# Stepwise mutation of a minibinder against a DUF3558 protein

Target, a DUF3558 domain-containing protein from Streptomyces marincola: MTAYRSFSRSGAPILLGLAVLLTACSGDDTNYAIPAEICETAIAPETLQVLLPPGDEFEAASAPVSTTVTCEVSIDSRLYIDITGYAVVGALDPSEHARALQLENSVEENWGVGMPAVLADKGALVSLPCGAGDGTDAMLVQILVIGDHVPENERRQRVTDFTRSYVTGLAEQLDCDARPASAGPT

Starting design, a 64-residue minibinder: MKKKIFLQVYKPIKGKKRQIPIYFYLDLNEMSPEEIIEKVADVADISYEEAAELFYEAYEELNQ

In silico complex, binder last:
Amino acid sequence: MTAYRSFSRSGAPILLGLAVLLTACSGDDTNYAIPAEICETAIAPETLQVLLPPGDEFEAASAPVSTTVTCEVSIDSRLYIDITGYAVVGALDPSEHARALQLENSVEENWGVGMPAVLADKGALVSLPCGAGDGTDAMLVQILVIGDHVPENERRQRVTDFTRSYVTGLAEQLDCDARPASAGPT
Amino acid sequence: MKKKIFLQVYKPIKGKKRQIPIYFYLDLNEMSPEEIIEKVADVADISYEEAAELFYEAYEELNQ
Repeated sequence: MTAYRSFSRSGAPILLGLAVLLTACSGDDTNYAIPAEICETAIAPETLQVLLPPGDEFEAASAPVSTTVTCEVSIDSRLYIDITGYAVVGALDPSEHARALQLENSVEENWGVGMPAVLADKGALVSLPCGAGDGTDAMLVQILVIGDHVPENERRQRVTDFTRSYVTGLAEQLDCDARPASAGPT
Repeated sequence: MKKKIFLQVYKPIKGKKRQIPIYFYLDLNEMSPEEIIEKVADVADISYEEAAELFYEAYEELNQ
């Protein structure tokens, strides 16, 4: 029986290659985290998560042009949420604005005193009765939800849940007492 | 014909270099042209003459 002992032991026993394979995620994975605030406005992260596709990179940024409120949410450099707030003087009916935007499958809700809302599959419009302390009466909050990855039978409800979360946080940011009425019926 | 004036006016933020868009949705059945112009000038912090120019541009569009 011939036993051979000639091994080249000068090689490094590198076993780190196996650890690299343990973190592999691909395809439908969500490799980003949703922060508790976007564009300085507090949100419930779970309401935003269900509106966004799988991907690797989350970004929420205000447009560089000066406006009262902007927030653009992107995954992998593609826009999925576009939020704009406009200061308003006078009586605004968001349903008139909603018709111009051609929001499909929309419903009108009353979220409390002076807070009419239009909620649809592709977005929402809320008249938030929070003036900027400069003679304005309200802010029109426009939320556009882009993309088709959300199931149609859940889409308006998910848009509604996120819109309530965002408008609540925005009212806090504006130091305003107005809040969306919880569940409407209470 | 149409009774509502829509205006978008940019207001300077005091002490800052940027501006805020302000939307005016005002009803000619409730306010005279002069009252609208005065309101726009006051809220947007612009001259009466500048507000009047913006108003009459929008007013002409209503009559079109």

The starting interface centred on a strand pairing. In the binder's second strand, Y23 formed backbone hydrogen bonds with target A87 and V89, and Y25 did so with target V89. Their side chains rested against target Y86 and L92, respectively. Binder F24 and K39 also met target V89, binder I22 lay against target A87 and T136, and binder V43 touched target G135.

All structures and binding outcomes described here were computed, and none was measured. Each step was made from the best design so far, the incumbent, and compared with it.

## Step 1: F24L

F24L, in the binder's second strand, gave a predicted loss and was dropped. The phenylalanine had rested against target V89, whereas the leucine variant could not be placed reliably on the target. Leucine is also hydrophobic, so the size or flat face of the ring may have mattered, either at the interface or within the binder's fold.

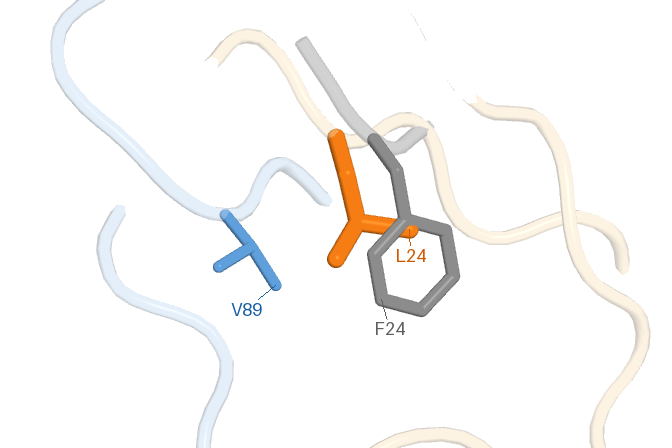
F24L beside target V89, with the old side chain gray, the new one orange and the target blue. These views use one predicted model apiece and draw its polar contacts as dashes; some don't hold up in repeat predictions, and the text doesn't count them.

## Step 2: P21A

Predicted affinity was about the same with P21A. The second-strand proline had only grazed target T67, T68 and A87. Alanine, which restores the backbone NH that proline lacks, made a main-chain hydrogen bond with target A87, but binder I22 lost its contact with that residue. The effects may have cancelled, and proline stayed.

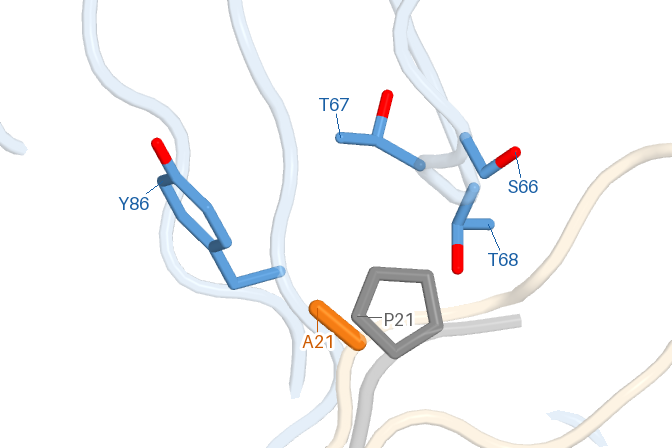
P21A with target S66, T67, T68 and Y86.

## Step 3: F24Q and K39H

The variant carrying F24Q and K39H was predicted to bind worse. Both original side chains, one in the second strand and one in the first helix, had touched target V89, and no dependable binding mode emerged without them. The replacements probably offered a valine less nonpolar surface, though their effects could not be separated. Neither was kept.

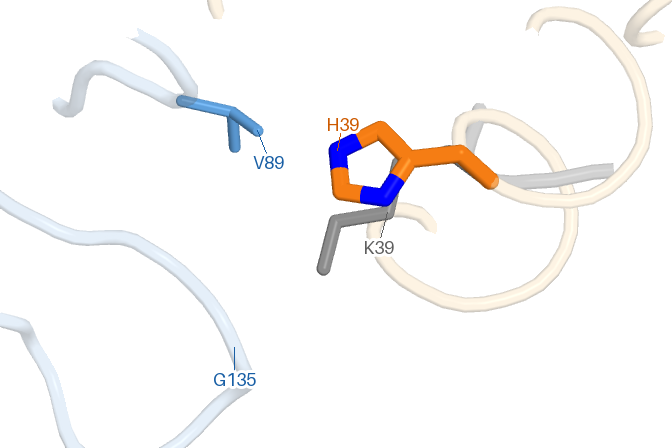
K39H near target V89 and G135, with the variant laid onto the earlier design's pose.

## Step 4: I22S and Y25I

Together, I22S and Y25I were expected to reduce affinity, so the starting design remained the incumbent. Binder I22 had contacted target A87 and T136, while binder Y25 had paired with target V89 and leaned on L92. The variant's placement was too uncertain to show what replaced these contacts. Serine removed most of a hydrophobic side chain, but either mutation could have been responsible.

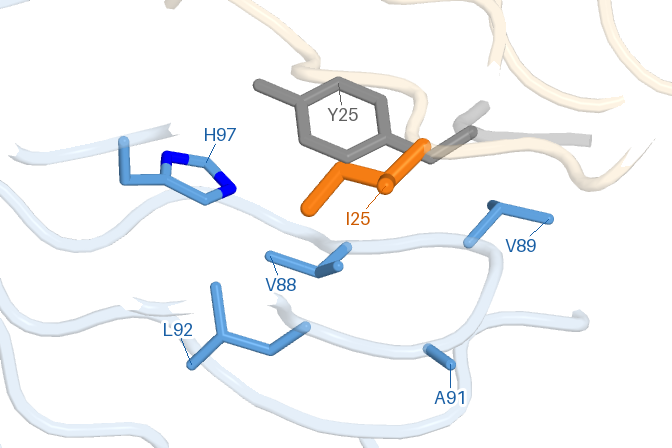
Y25I among target V88, V89, A91, L92 and H97.

## Step 5: I22L

I22L left predicted affinity essentially unchanged and was not adopted. Leucine still lay against target A87 but no longer reached T136. This suggested that neither the contact with target T136 nor the exact branching of isoleucine was essential here.

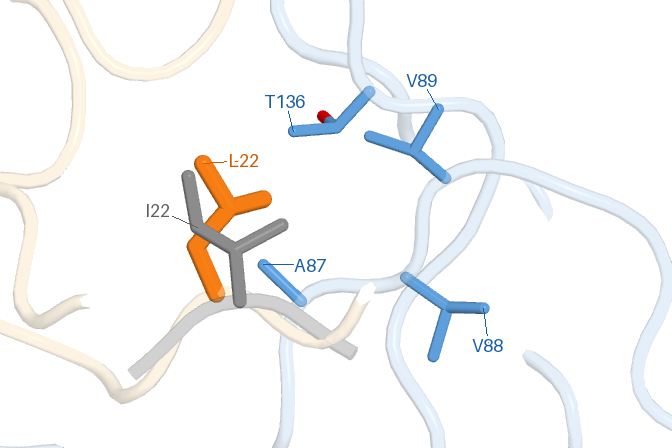
I22L with target A87, V88, V89 and T136.

## Step 6: Y25N

Y25N produced a predicted gain and became the incumbent. Asparagine preserved the backbone pairing with target V89 and exchanged tyrosine's packing against target L92 for contact with A91, including a hydrogen bond to its backbone. Binder K39 also gained a hydrogen bond to the backbone of target G135. A compact polar side chain may have suited the main chain of the target loop better than a bulky ring.

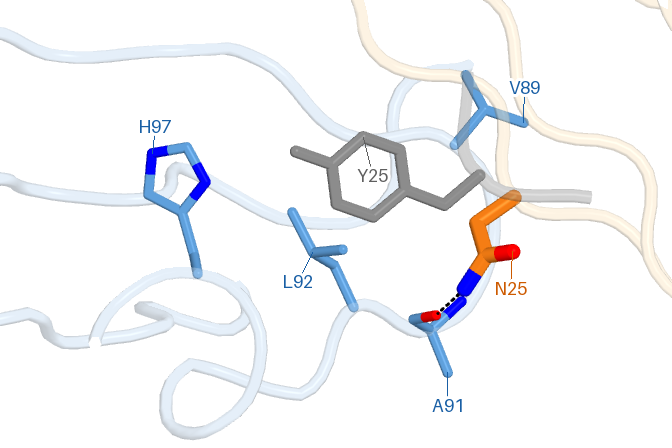
Y25N beside target V89, A91, L92 and H97.

## Step 7: I20E

With I20E, predicted affinity was far higher, and the mutation was carried forward. Isoleucine at this second-strand position had only brushed target T67 and T68, whereas glutamate settled against target T68 and Y86. Binder K16 gained contact with target V65, and binder N25 stopped packing against target A91. A carboxylate plausibly suited this hydroxyl-rich region, although the packing changes alone did not explain the size of the effect.

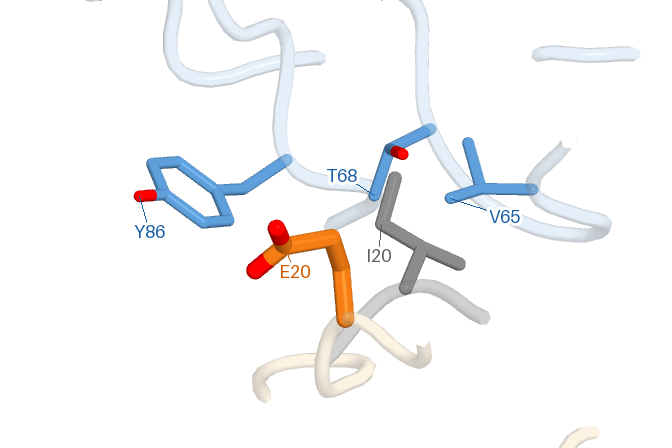
I20E near target V65, T68 and Y86, with the old binder laid onto the new pose.

## Step 8: K16T and K17G

The binder loop mutations K16T and K17G were expected to enhance affinity, and both entered the incumbent. Binder K16 had touched target V65 and hydrogen-bonded to the backbone of P64, while binder K17 had made no lasting contact. Neither replacement engaged the target steadily.

Elsewhere, binder E20 traded its packing against target T68 and Y86 for packing and a hydrogen bond with S66, and binder F6 reached target H97. A smaller, more flexible binder loop may have let the glutamate settle among the target's polar groups. Neither mutation could be credited alone.

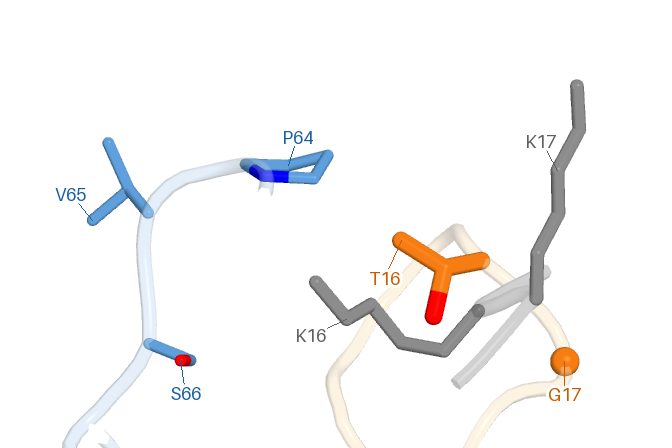
K16T and K17G with target P64, V65 and S66.

## Step 9: Y23L

The Y23L variant was predicted to bind about as well as the incumbent, which was retained. Like tyrosine, leucine lay against target Y86, V88 and L92 and paired with the backbone of A87 and V89. Hydrophobic bulk therefore seemed sufficient here, without a ring or hydroxyl. The hydrogen bond from binder K39 to target G135 disappeared at no evident cost.

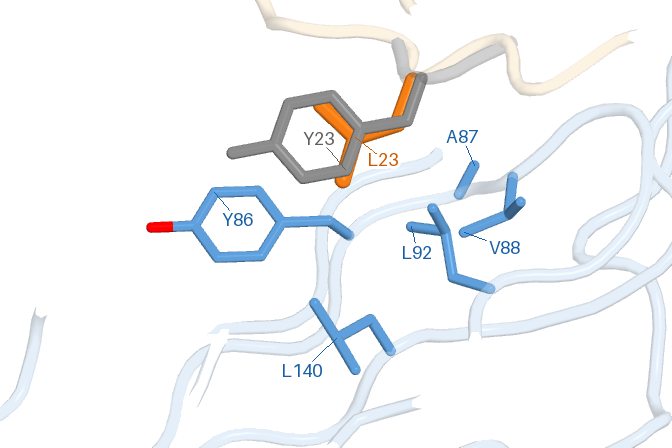
Y23L among target Y86, A87, V88, L92 and L140.

## Step 10: N25Y

Restoring tyrosine through N25Y brought a predicted loss, so asparagine stayed. Tyrosine made main-chain hydrogen bonds with target V89 and A91 and still touched L92, but asparagine's side-chain bond to the A91 backbone was gone. Binder F6 lost target L92 and H97, and binder Y23 exchanged target L92 for H97. The larger ring may have disturbed the neighbouring packing, and the result agreed with step 6.

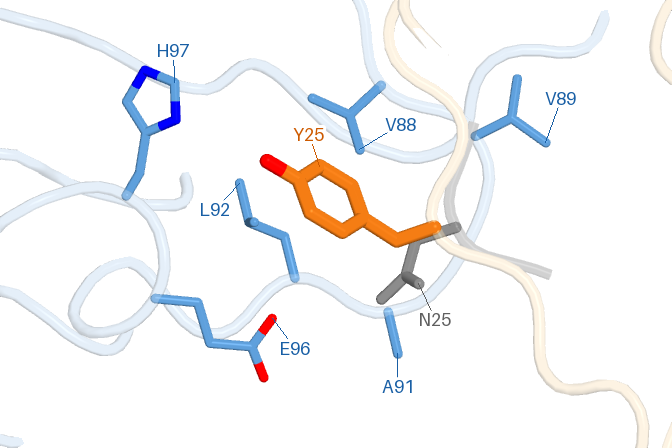
N25Y with target V88, V89, A91, L92, E96 and H97.

## Step 11: L7M

L7M made no appreciable difference to predicted affinity and was not kept. Neither leucine nor methionine held a persistent target contact from this position in the binder's first strand, consistent with a conservative exchange outside the interface.

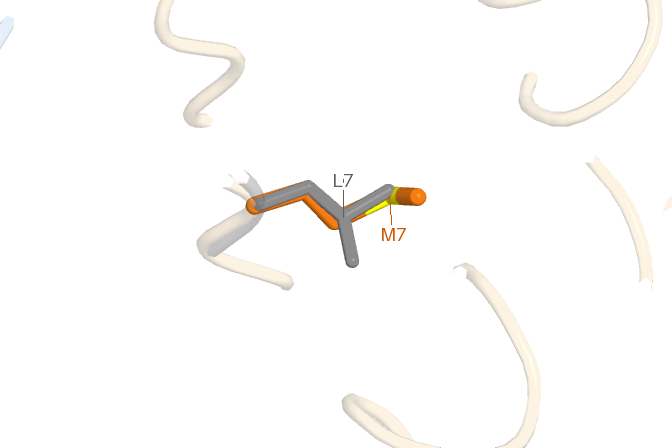
L7M, with no target residue close enough to be drawn.

## Step 12: E20P and N25Y

Combining E20P with N25Y caused a large predicted loss, and both were discarded. In the incumbent, E20 hydrogen-bonded to the side chains of target S66, T67 and T68 and to the backbone of T67 and T68. Proline offered only packing, against target T68, T84 and Y86.

Binder Y25 gained a hydrogen bond to target E96, but binder F6 and Y23 both lost target L92. Since N25Y alone had cost less, removing the glutamate's polar network probably deepened the loss, perhaps along with proline's constraint on the strand.

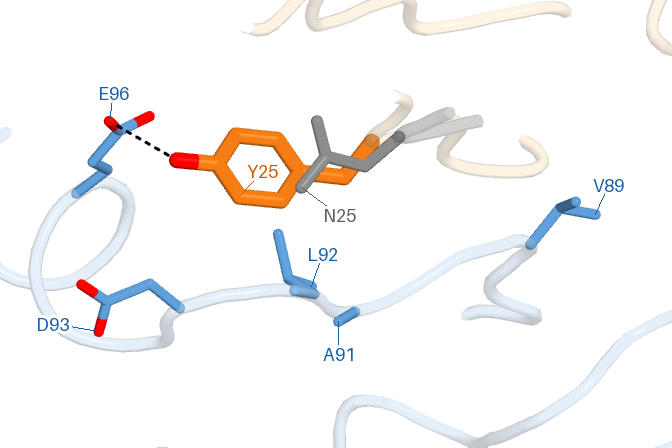
N25Y beside target V89, A91, L92, D93 and E96.

## Step 13: E20Q

Predicted affinity was lower with E20Q, and glutamate was retained. Glutamine still hydrogen-bonded to the side chain and backbone of target T67 but no longer to S66 or T68. Binder F6 also lost target H97, and binder P21 lost target Y86. Because glutamine and glutamate are similar in size, the result pointed to the charged carboxylate as the better acceptor for this loop's hydroxyl and NH groups.

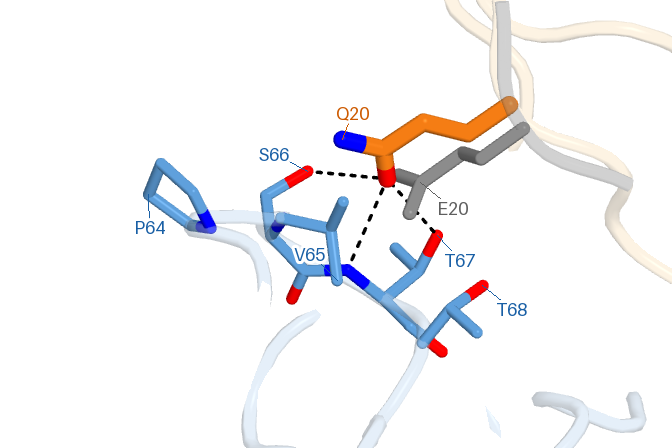
E20Q alongside target P64, V65, S66, T67 and T68.

## Step 14: N25H and V43I

N25H paired with V43I was predicted to bind worse and was set aside. Histidine kept asparagine's contacts and added packing against target A91. In the binder's first helix, isoleucine touched target V89 and G135 just as valine had. Binder K39 lost its hydrogen bond to target G135, but that had been tolerated in step 9, so the contacts left this result unexplained.

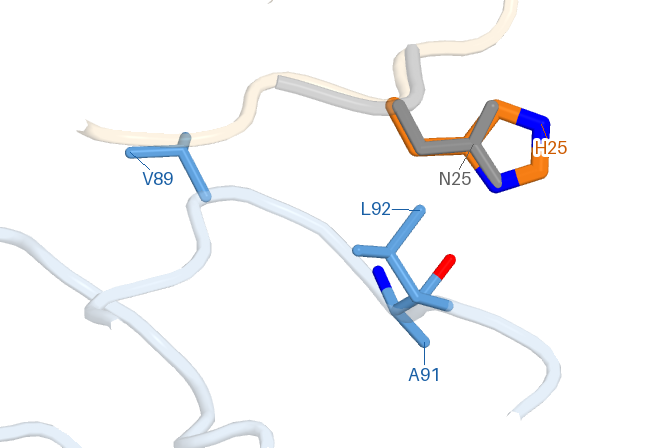
N25H with target V89, A91 and L92.

## Step 15: K11S and L26H

K11S and L26H together were expected to reduce affinity, and the incumbent stood. Serine in the binder's first strand removed a salt bridge with target D134. Histidine in the second strand still met target V89, though with a more polar surface than leucine, and binder K39 again lost its bond to target G135. Either the missing charge pair or poorer hydrophobic cover could have contributed.

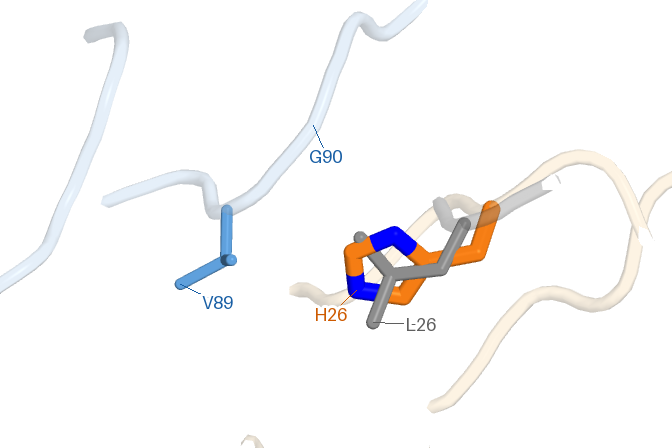
L26H next to target V89 and G90.

## Step 16: E57K

E57K was neutral for predicted affinity and was not carried forward. Neither side chain made sustained contact with the target from the binder's second helix. Binder R18 gained a hydrogen bond to the backbone of target P64, without evident benefit.

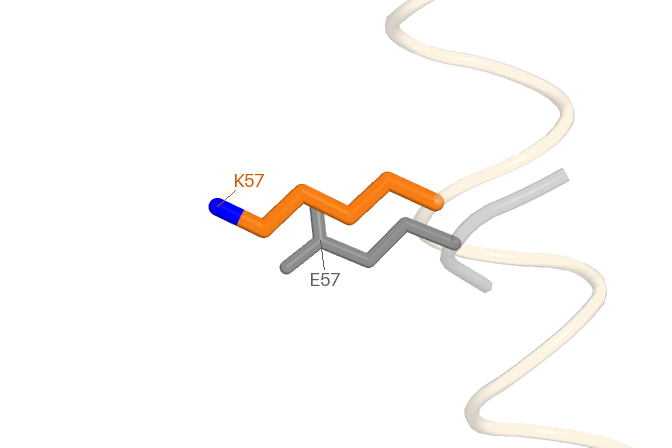
E57K, with no target residue near enough to appear.

## The final design and what the target favors

The best design came from step 8 and carried K16T, K17G, I20E and Y25N. It was predicted to bind far better than the starting design, and its interface was modelled with confidence.

Final sequence: MKKKIFLQVYKPIKGTGRQEPIYFNLDLNEMSPEEIIEKVADVADISYEEAAELFYEAYEELNQ

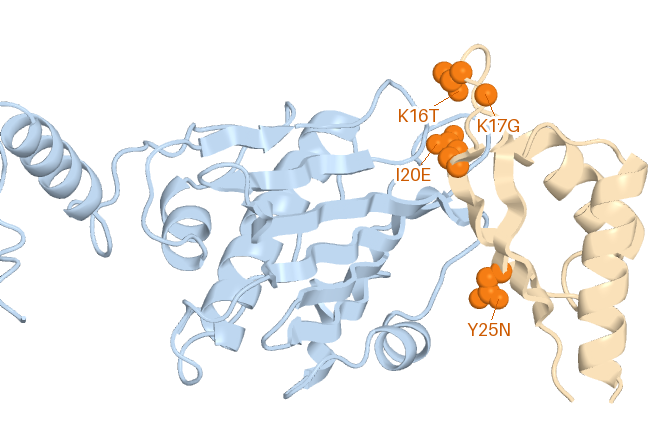
The whole final complex, with the target pale blue, the binder pale orange and the side chains that differ from the start as orange spheres.

The predictions favored a binder strand paired with target A87 and V89 through the backbone of positions 23 and 25, with a polar side chain toward each end. Glutamate was preferred at binder position 20, where it hydrogen-bonded to the target loop from S66 to T68. Asparagine was preferred at position 25, where it reached the backbone of target A91. Threonine and glycine at binder positions 16 and 17 were favored as a pair over lysines, apparently indirectly.

The rest of the modelled interface was largely nonpolar. Binder F24, L26, K39 and V43 surrounded target V89, and binder F6 covered target L92 and H97. Position 23 accepted tyrosine or leucine, and position 22 isoleucine or leucine. Binder K11 added a positive charge opposite target D134, although its contribution was never isolated.

The predictions argued against isoleucine, glutamine and probably proline at binder position 20, tyrosine at 25 and leucine at 24. Less directly, the paired mutations warned against more polar surfaces around target V89. Additional contacts did not by themselves ensure a predicted gain: the favored design combined hydrophobic cover over the target strand with polar groups matched to the flanking loops.